Biochemist: This site on a TetR family transcriptional regulator from Bacillota mixes aromatic and aliphatic side chains with acids and bases. How does a helical minibinder cover the greasy parts while accommodating the charges?

Target: MDESIKDEILQAAKEEFLTFGYQEASMRNIASKAKLTTGSLYYRFIDKAELFDAIVGQDASNLLNMFIQAQENFATFSVMKQIKEMESYTHFKMKEMIDYIYNHFDSFQLIICKSNGSKYEYFIDSMVDIEVKNTKRFIQDLKKKNIPVHDVDDNLNHILCTSLFRAIFEVVVHQMQKKEAIEYIDKVYRFYEVGWMELLGVKF

Starting binder: EDDDDLEDFREFIEELRRRYGGNPSFARFLRFMEKFHRMLEKLKEKNGGSEEDIRELFQSFSFFMFPFIMFFLFIAEQSEQ

Folding the sequences together gives this model.
């Protein structure tokens, strides 16, 4: 495929998806914006899903992998290494993810705000599933050690983890500048930290 | 010997307090970490709590708190600038 024509198609498709969302976007409109016939567009991209994936797929994969690998790599550290490396490791990883989102902001606008009906509709759920498992493990470990803890059922755990990550990604929905987004995310995390301490009722 | 991980955790918390304790947002997070550390100390004293029990609880605490730890430390460093 001619890279110049591919870039024009991808730009036209991005504009269509940003305007109408995945479900309402039209291959016919994309072809028109790219100054191609509809047949020429289909020759290069089989359907909308292939186009959407070509625009956002690498960015979705990269951010998700940053999140998963940050936790899984941290989990392989000894307790001593976790303690000694916690500050620098976690700071670097959070900066990396925030910078990535803002360097690829159109992609995350598409993934977070415009992806209904696509395979990216449930992008956030992978992060949620990890936190749900971690929370459940912590509660189970406290109970195993006979530390008093309030019961938090699976549904409430999932609801709260979902609402946390959804609230964080509202900075993309509202198109906040990076500095503003950091301030909002700080307040969201403080809200959820306090809420979890209250719900668990752990008497440390 | 048996206290290496707990003493390292205490020193880490004290270092964070020294650096960031003046930040009200971070001070609450630090108090939670201090309470968890005290709970681990009590567990170790009670019935000679095994090193494995301490390690297991620290591990699951870290995973549960990882998103919060990651972000609070990032915010604390941003406020220093």
């Amino acid at each position: 495929m001619d890279e110049s024509i591919k870039d024009e198609i991808l730009q036209a498709a991005k504009e269509e998806f940003l305007t109408f969302g995945y479900q309402e976007a039209s291959m016919r409109n994309i072809a028109s914006k790219a100054k191609l016939t509809t047949g020429s567009l289909y020759y290069r991209f089989i359907d909308k899903a292939e186009l959407f994936d070509a625009i956002v797929g690498q960015d979705a994969s990269n951010l998700l992998n940053m999140f998963i690998q940050a936790q899984e790599n941290f989990a392989t550290f000894s307790v001593m290494k976790q303690i000694k490396e916690m500050e620098s490791y976690t700071h670097f990883k959070m900066k990396e993810m925030i910078d990535y989102i803002y360097n690829h902001f159109d992609s995350f606008q598409l993934i977070i705000c415009k992806s209904n009906g696509s395979k990216y509709e449930y992008f956030i759920d992978s992060m949620v599933d990890i936190e749900v498992k971690n929370t459940k493990r912590f509660i189970q470990d406290l109970k195993k050690k006979n530390i008093p803890v309030h019961d938090v059922d699976d549904n409430l755990n999932h609801i709260l983890c979902t609402s946390l990550f959804r609230a964080i990604f509202e900075v993309v929905v509202h198109q906040m500048q990076k500095k503003e987004a950091i301030e909002y995310i700080d307040k969201v995390y403080r809200f959820y930290e306090v809420g979890w301490m209250e719900l668990l009722g752990v008497k440390f | 010997e048996d206290d290496d991980d707990l003493e390292d955790f205490r020193e880490f918390i004290e270092e964070l307090r020294r650096r960031y304790g003046g930040n009200p947002s971070f001070a609450r997070f630090l108090r939670f970490m201090e309470k968890f550390h005290r709970m681990l100390e009590k567990l170790k004293e009670k019935n000679g709590g095994s090193e494995e029990d301490i390690r297991e609880l620290f591990q699951s605490f870290s995973f549960f708190m990882f998103p919060f730890i990651m972000f609070f430390l990032f915010i604390a460093e941003q406020s220093e600038q």

Structural biologist: We can examine that step by step, comparing each variant with the template, the best design so far. Every structure and outcome here is a computed view of the interface, with no laboratory measurement behind it.

Biochemist: Take the binder's third helix, with S to I at position 60 and F to I at position 72.

Structural biologist: The pair is predicted to be very damaging. In the template, S60 hydrogen-bonds to the target's D141, which isoleucine's side chain cannot do, and F72 rests on the target's Y189, R190 and E193. The variant has no reliable placement, and either mutation could be responsible.

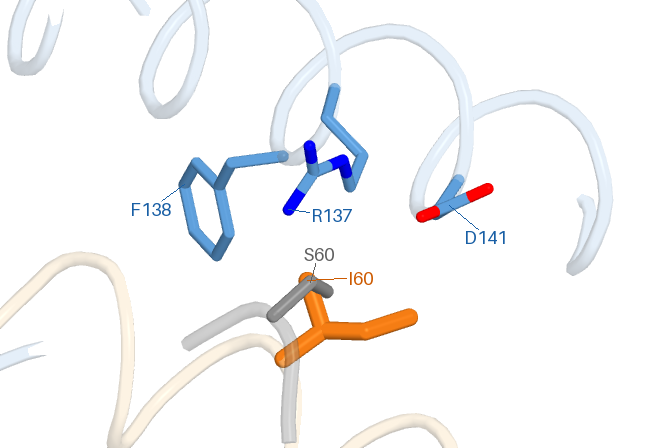
S to I at position 60 beside R137, F138 and D141, with the old side chain gray, the new one orange and target residues blue. In every panel, a dashed line is a polar contact in that particular model; the text counts only contacts that most of the models share.

Biochemist: What about L to Y at position 57, on the same helix?

Structural biologist: The modelled interface deteriorates sharply. L57 fits against the target's D141, L142 and K145, whereas tyrosine leaves the binder's position uncertain. A rigid ring may be too bulky here.

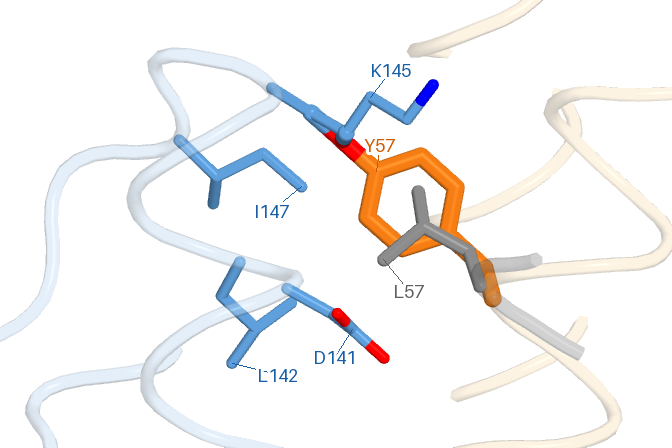
L to Y at position 57, with the target's D141, L142, K145 and I147.

Biochemist: And D to K at position 5 with L to F at position 57?

Structural biologist: That is computed to be strongly unfavorable. D5, on the first helix, touches the target's V79, so this step reverses a charge there while putting another ring at 57. No dependable arrangement emerges to separate the effects.

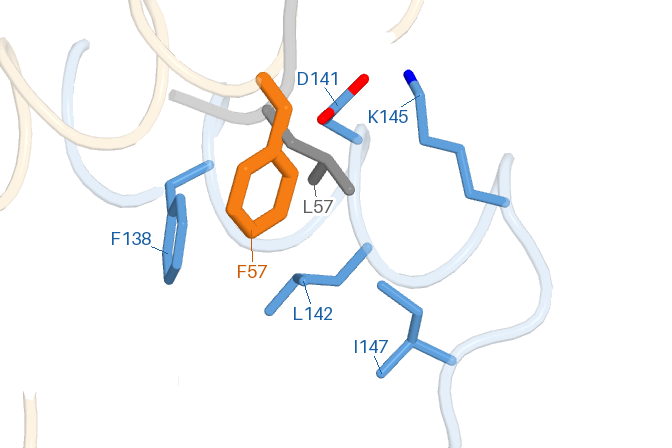
L to F at position 57 near the target's F138, D141, L142 and K145.

Biochemist: Then what does L to F at position 57 do alone?

Structural biologist: It is predicted to destabilize the complex severely, again without a trustworthy placement. Phenylalanine lacks tyrosine's hydroxyl, so I infer that the ring itself suits the space beside the target's L142 poorly. The starting design remains the template.

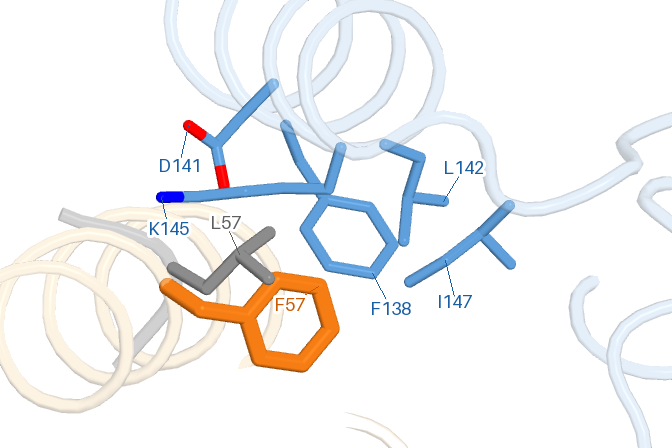
L to F at position 57, shown with the target's D141, L142, K145 and I147.

Biochemist: How does E to D at position 77 fare, late in the third helix?

Structural biologist: It is predicted to be tolerated, with essentially no change. The shorter acid still touches the target's H91 and no longer crowds the like-charged E87, while binder F58 loses the target's Q82. Any relief brings no net gain, so the template keeps E77.

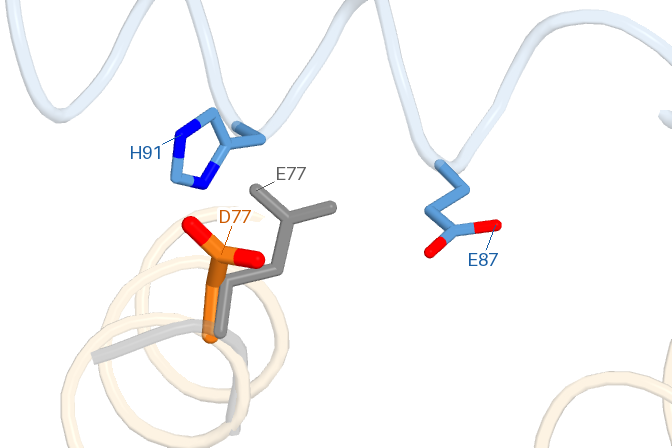
E to D at position 77 beside the target's E87 and H91.

Biochemist: Consider M to F at position 39 with F to M at position 71.

Structural biologist: Together they are predicted to be harmful. Position 39, on the second helix, still meets the target's I147 and F204, and position 71 keeps its partners, including M94, I185 and Y189. Elsewhere, binder F36 loses the target's F138 and binder F72 loses Y189. The swaps may disturb neighboring packing, though I cannot assign that to either one.

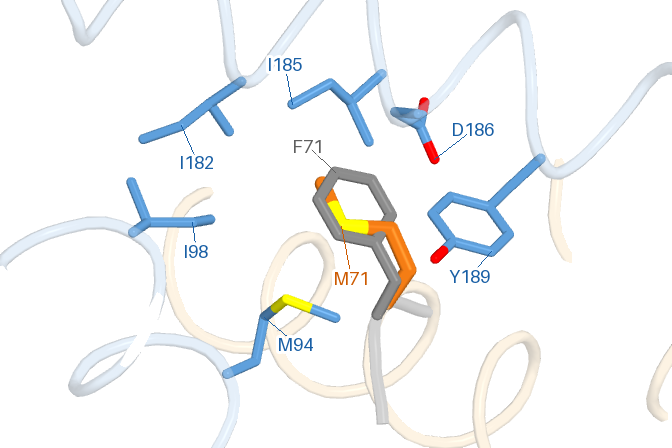
F to M at position 71 among the target's M94, I182, I185, D186 and Y189.

Biochemist: What happens with F to I at position 68?

Structural biologist: This proves highly unfavorable in the computation. F68 lies against the target's Y189, Y192 and E193, and with isoleucine the docking becomes uncertain. Those tyrosines probably favor a broad aromatic face over a short, branched chain.

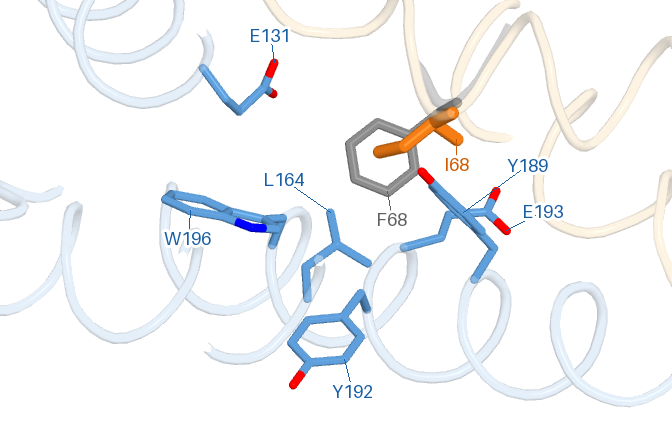
F to I at position 68, with the target's Y189, Y192, E193 and W196.

Biochemist: And next door, I to V at position 69?

Structural biologist: The modelled interface deteriorates. I69 touches the target's M86, and valine, one carbon smaller, may not reach as well. That is tentative, because the variant has no well-defined position.

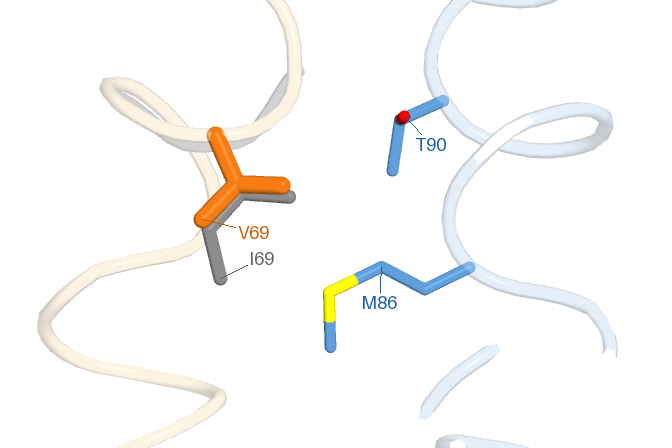
I to V at position 69 near the target's M86 and T90.

Biochemist: Where does F to D at position 74 lead?

Structural biologist: To a large predicted destabilization. Binder F74 nestles among the target's H91, M94, K95, I98 and I182. Aspartate gives no credible placement, plausibly because it removes the ring and brings a charge into largely nonpolar surroundings, despite the nearby lysine.

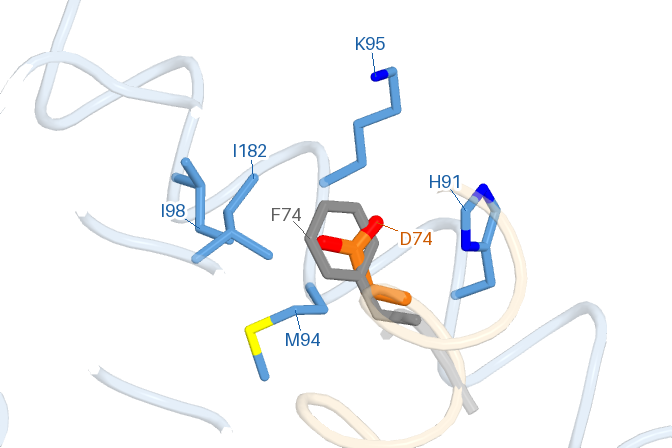
F to D at position 74 amid the target's H91, M94, K95, I98 and I182.

Biochemist: On the second helix, what about F to Y at position 36?

Structural biologist: It is predicted to be advantageous and becomes the template. Tyrosine keeps phenylalanine's contacts with the target's F138 and F204, with no hydrogen bond to the target evident. Binder L57, Q59 and F63 gain the target's I147, V79 and F74 respectively, while binder S60, F66 and M70 lose R137, Y89 and K93. The helices may settle differently, but these exchanges do not clearly explain the gain.

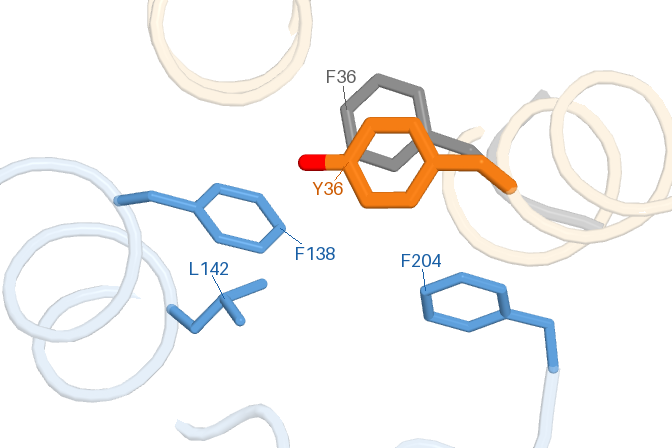
F to Y at position 36 beside the target's F138, L142 and F204.

Biochemist: With Y36 in place, take L to Q at position 57 and F to M at position 68.

Structural biologist: The combination is predicted to be very harmful, and its placement is unreliable. Glutamine puts a polar amide where leucine meets the target's L142 and I147. Methionine removes the ring lying against the target's L164, Y189 and Y192. Either could matter.

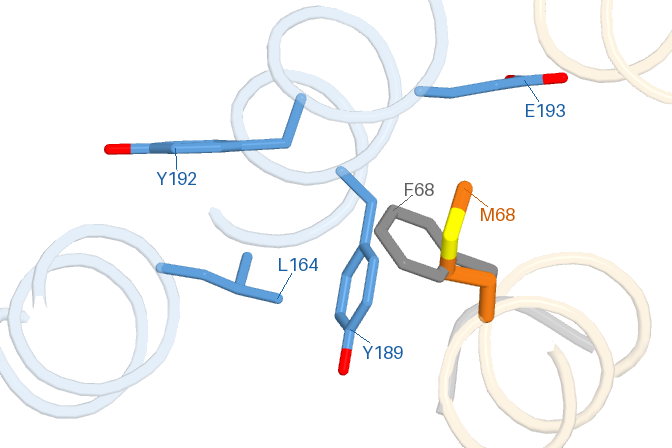
F to M at position 68 with the target's L164, Y189, Y192 and E193.

Biochemist: How about L to Y at position 57 with F to I at position 66?

Structural biologist: Here the modelled interface deteriorates greatly. Binder F66 normally covers the target's A70, Q71, F74 and T90, and the variant cannot be placed with confidence. Tyrosine at 57 is already costly in the starting design, so this says little about isoleucine at 66.

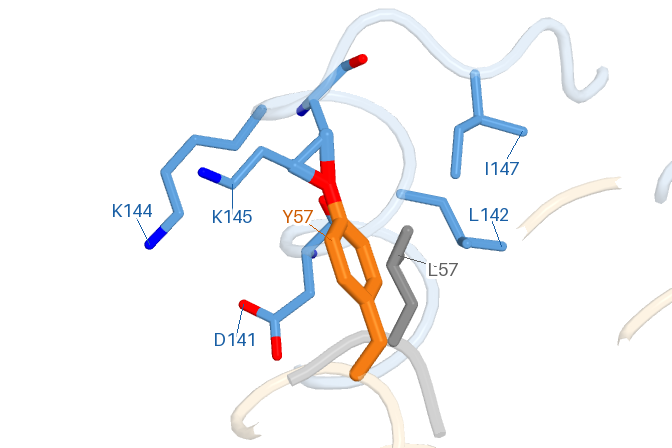
L to Y at position 57 near the target's D141, L142, K144, K145 and I147.

Biochemist: And E to Y at position 56?

Structural biologist: It is computed to be markedly unfavorable. E56 forms a salt bridge with the target's K145; tyrosine instead touches and hydrogen-bonds to the target's D141. The target's L142 also loses binder L57 and gains binder Y36. The new contacts apparently cannot repay the lost charge pair and shifted packing.

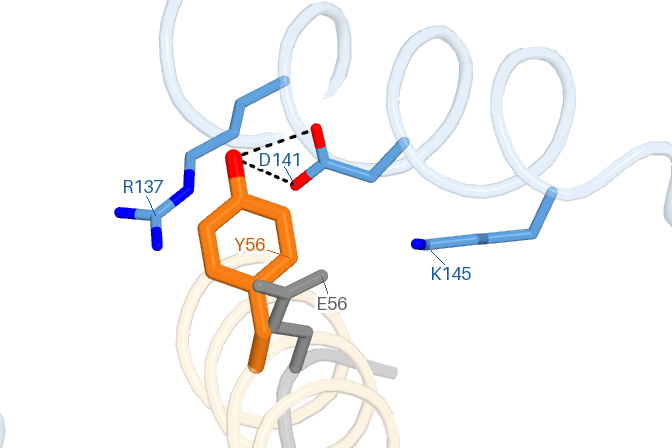
E to Y at position 56 with the target's R137, D141 and K145.

Biochemist: What follows from L to K at position 73?

Structural biologist: Heavy damage is predicted. L73 rests on the target's M86 and E87. Lysine might seem a partner for that glutamate, yet it makes no lasting target contact. Hydrogen bonds from binder S25 to the target's D186 and from binder F63's backbone to N134 also vanish. Nonpolar packing seems to matter more here than a possible charge pair.

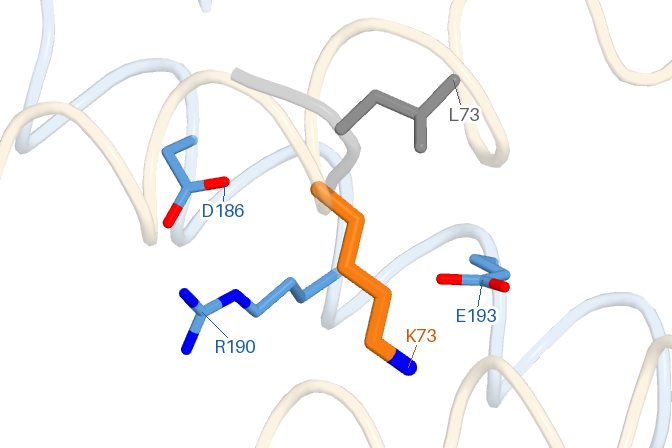
L to K at position 73, with the old binder laid onto the new pose and the target's D186, R190 and E193 drawn.

Biochemist: Take Y to N at position 36 with F to Y at position 74.

Structural biologist: They are predicted to destabilize the complex greatly, leaving no convincing arrangement. Asparagine removes the ring contacting the target's F138 and F204, while tyrosine adds a hydroxyl near the target's M94, I98 and I182. Both are plausible costs, and neither is isolated.

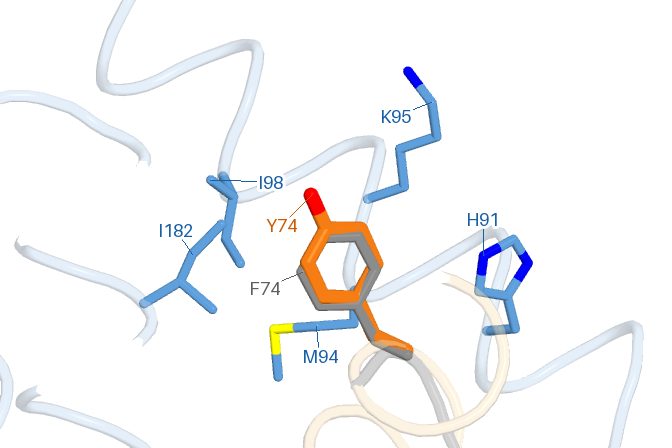
F to Y at position 74, with the variant laid onto the earlier design's pose among the target's H91, M94, K95, I98 and I182.

Biochemist: What about F to P at position 32?

Structural biologist: That is predicted to be severely harmful. F32 sits on the target's E193 and M197. Proline sacrifices the aromatic surface and lacks the backbone hydrogen a helix needs, so it may distort the second helix. The uncertain docking leaves that unconfirmed.

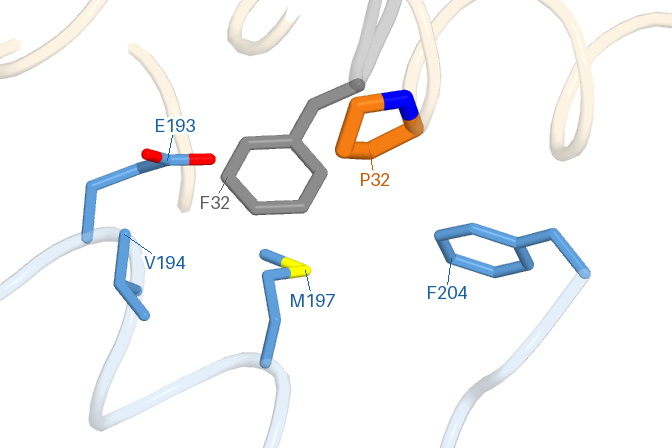
F to P at position 32 near the target's E193, V194, M197 and F204.

Biochemist: How does I to V at position 69 behave on the Y36 template?

Structural biologist: The modelled interface deteriorates again, this time steeply. Isoleucine reaches the target's M86 and T90, but valine keeps only M86. Binder F12 and Y20 lose packing against the target's E87, and binder S25 loses its hydrogen bond to D186, though some contacts return elsewhere. Both templates seem to need isoleucine's extra reach.

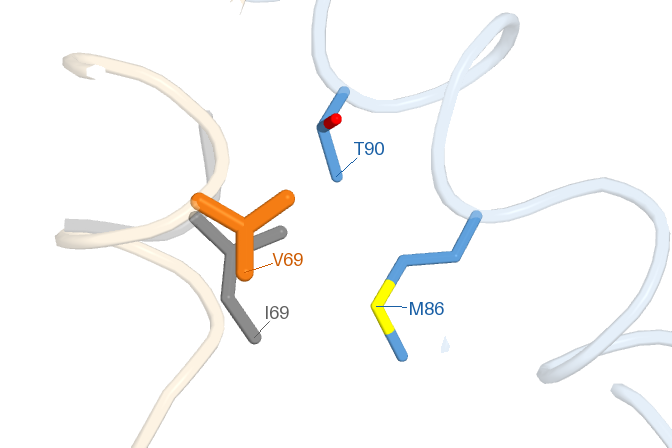
I to V at position 69 beside the target's M86 and T90.

Biochemist: On the first helix, what about L to Q at position 16 with R to K at position 19?

Structural biologist: The modelled interface improves greatly, and both mutations enter the template. Leucine merely touches the target's E87, whereas glutamine also hydrogen-bonds to it. Lysine preserves arginine's salt bridge to that glutamate, although binder F12 loses contact with it. Better polar pairing around the acid is a reasonable explanation, but the credit belongs to the pair.

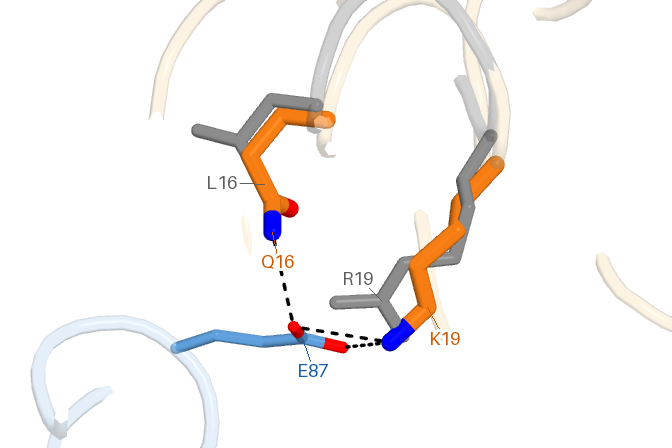
L to Q at position 16 and R to K at position 19 around the target's E87.

Biochemist: Which design comes out best overall?

Structural biologist: The one carrying Q16, K19 and Y36. Its interface is confidently modelled and computed to be far more favorable than the starting one.

Final binder: EDDDDLEDFREFIEEQRRKYGGNPSFARFLRFMEKYHRMLEKLKEKNGGSEEDIRELFQSFSFFMFPFIMFFLFIAEQSEQ

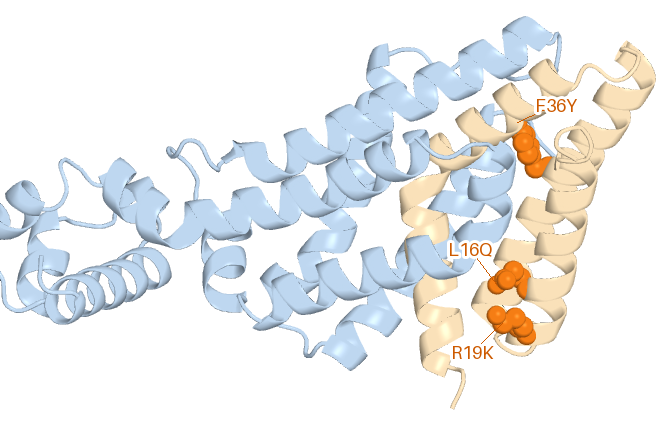
The whole final complex, with the target pale blue, the binder pale orange and side chains that differ from the start as orange spheres.

Biochemist: So what does this target want from a binder?

Structural biologist: The predictions favor a nonpolar third helix flanked by matched polar groups. On the binder, that means leucine at 57 against the target's L142 and I147, isoleucine at 69 reaching M86 and T90, and leucine at 73 against M86. Binder F68 and F74 supply rings for the target's tyrosines and its M94 and I98 patch. Binder F64, F66 and F71 also cover nonpolar surface, though their individual importance is unresolved. On the second helix, the predictions favor keeping F32 and prefer tyrosine to phenylalanine at 36.

Around that core, they favor binder E56 paired with the target's K145, and binder Q16, K19 and Y20 gathered around the target's E87, while position 77 accepts either acid. They argue against rings at 57, tyrosine at 56, shorter side chains at 68 or 69, lysine at 73, aspartate at 74 and proline at 32.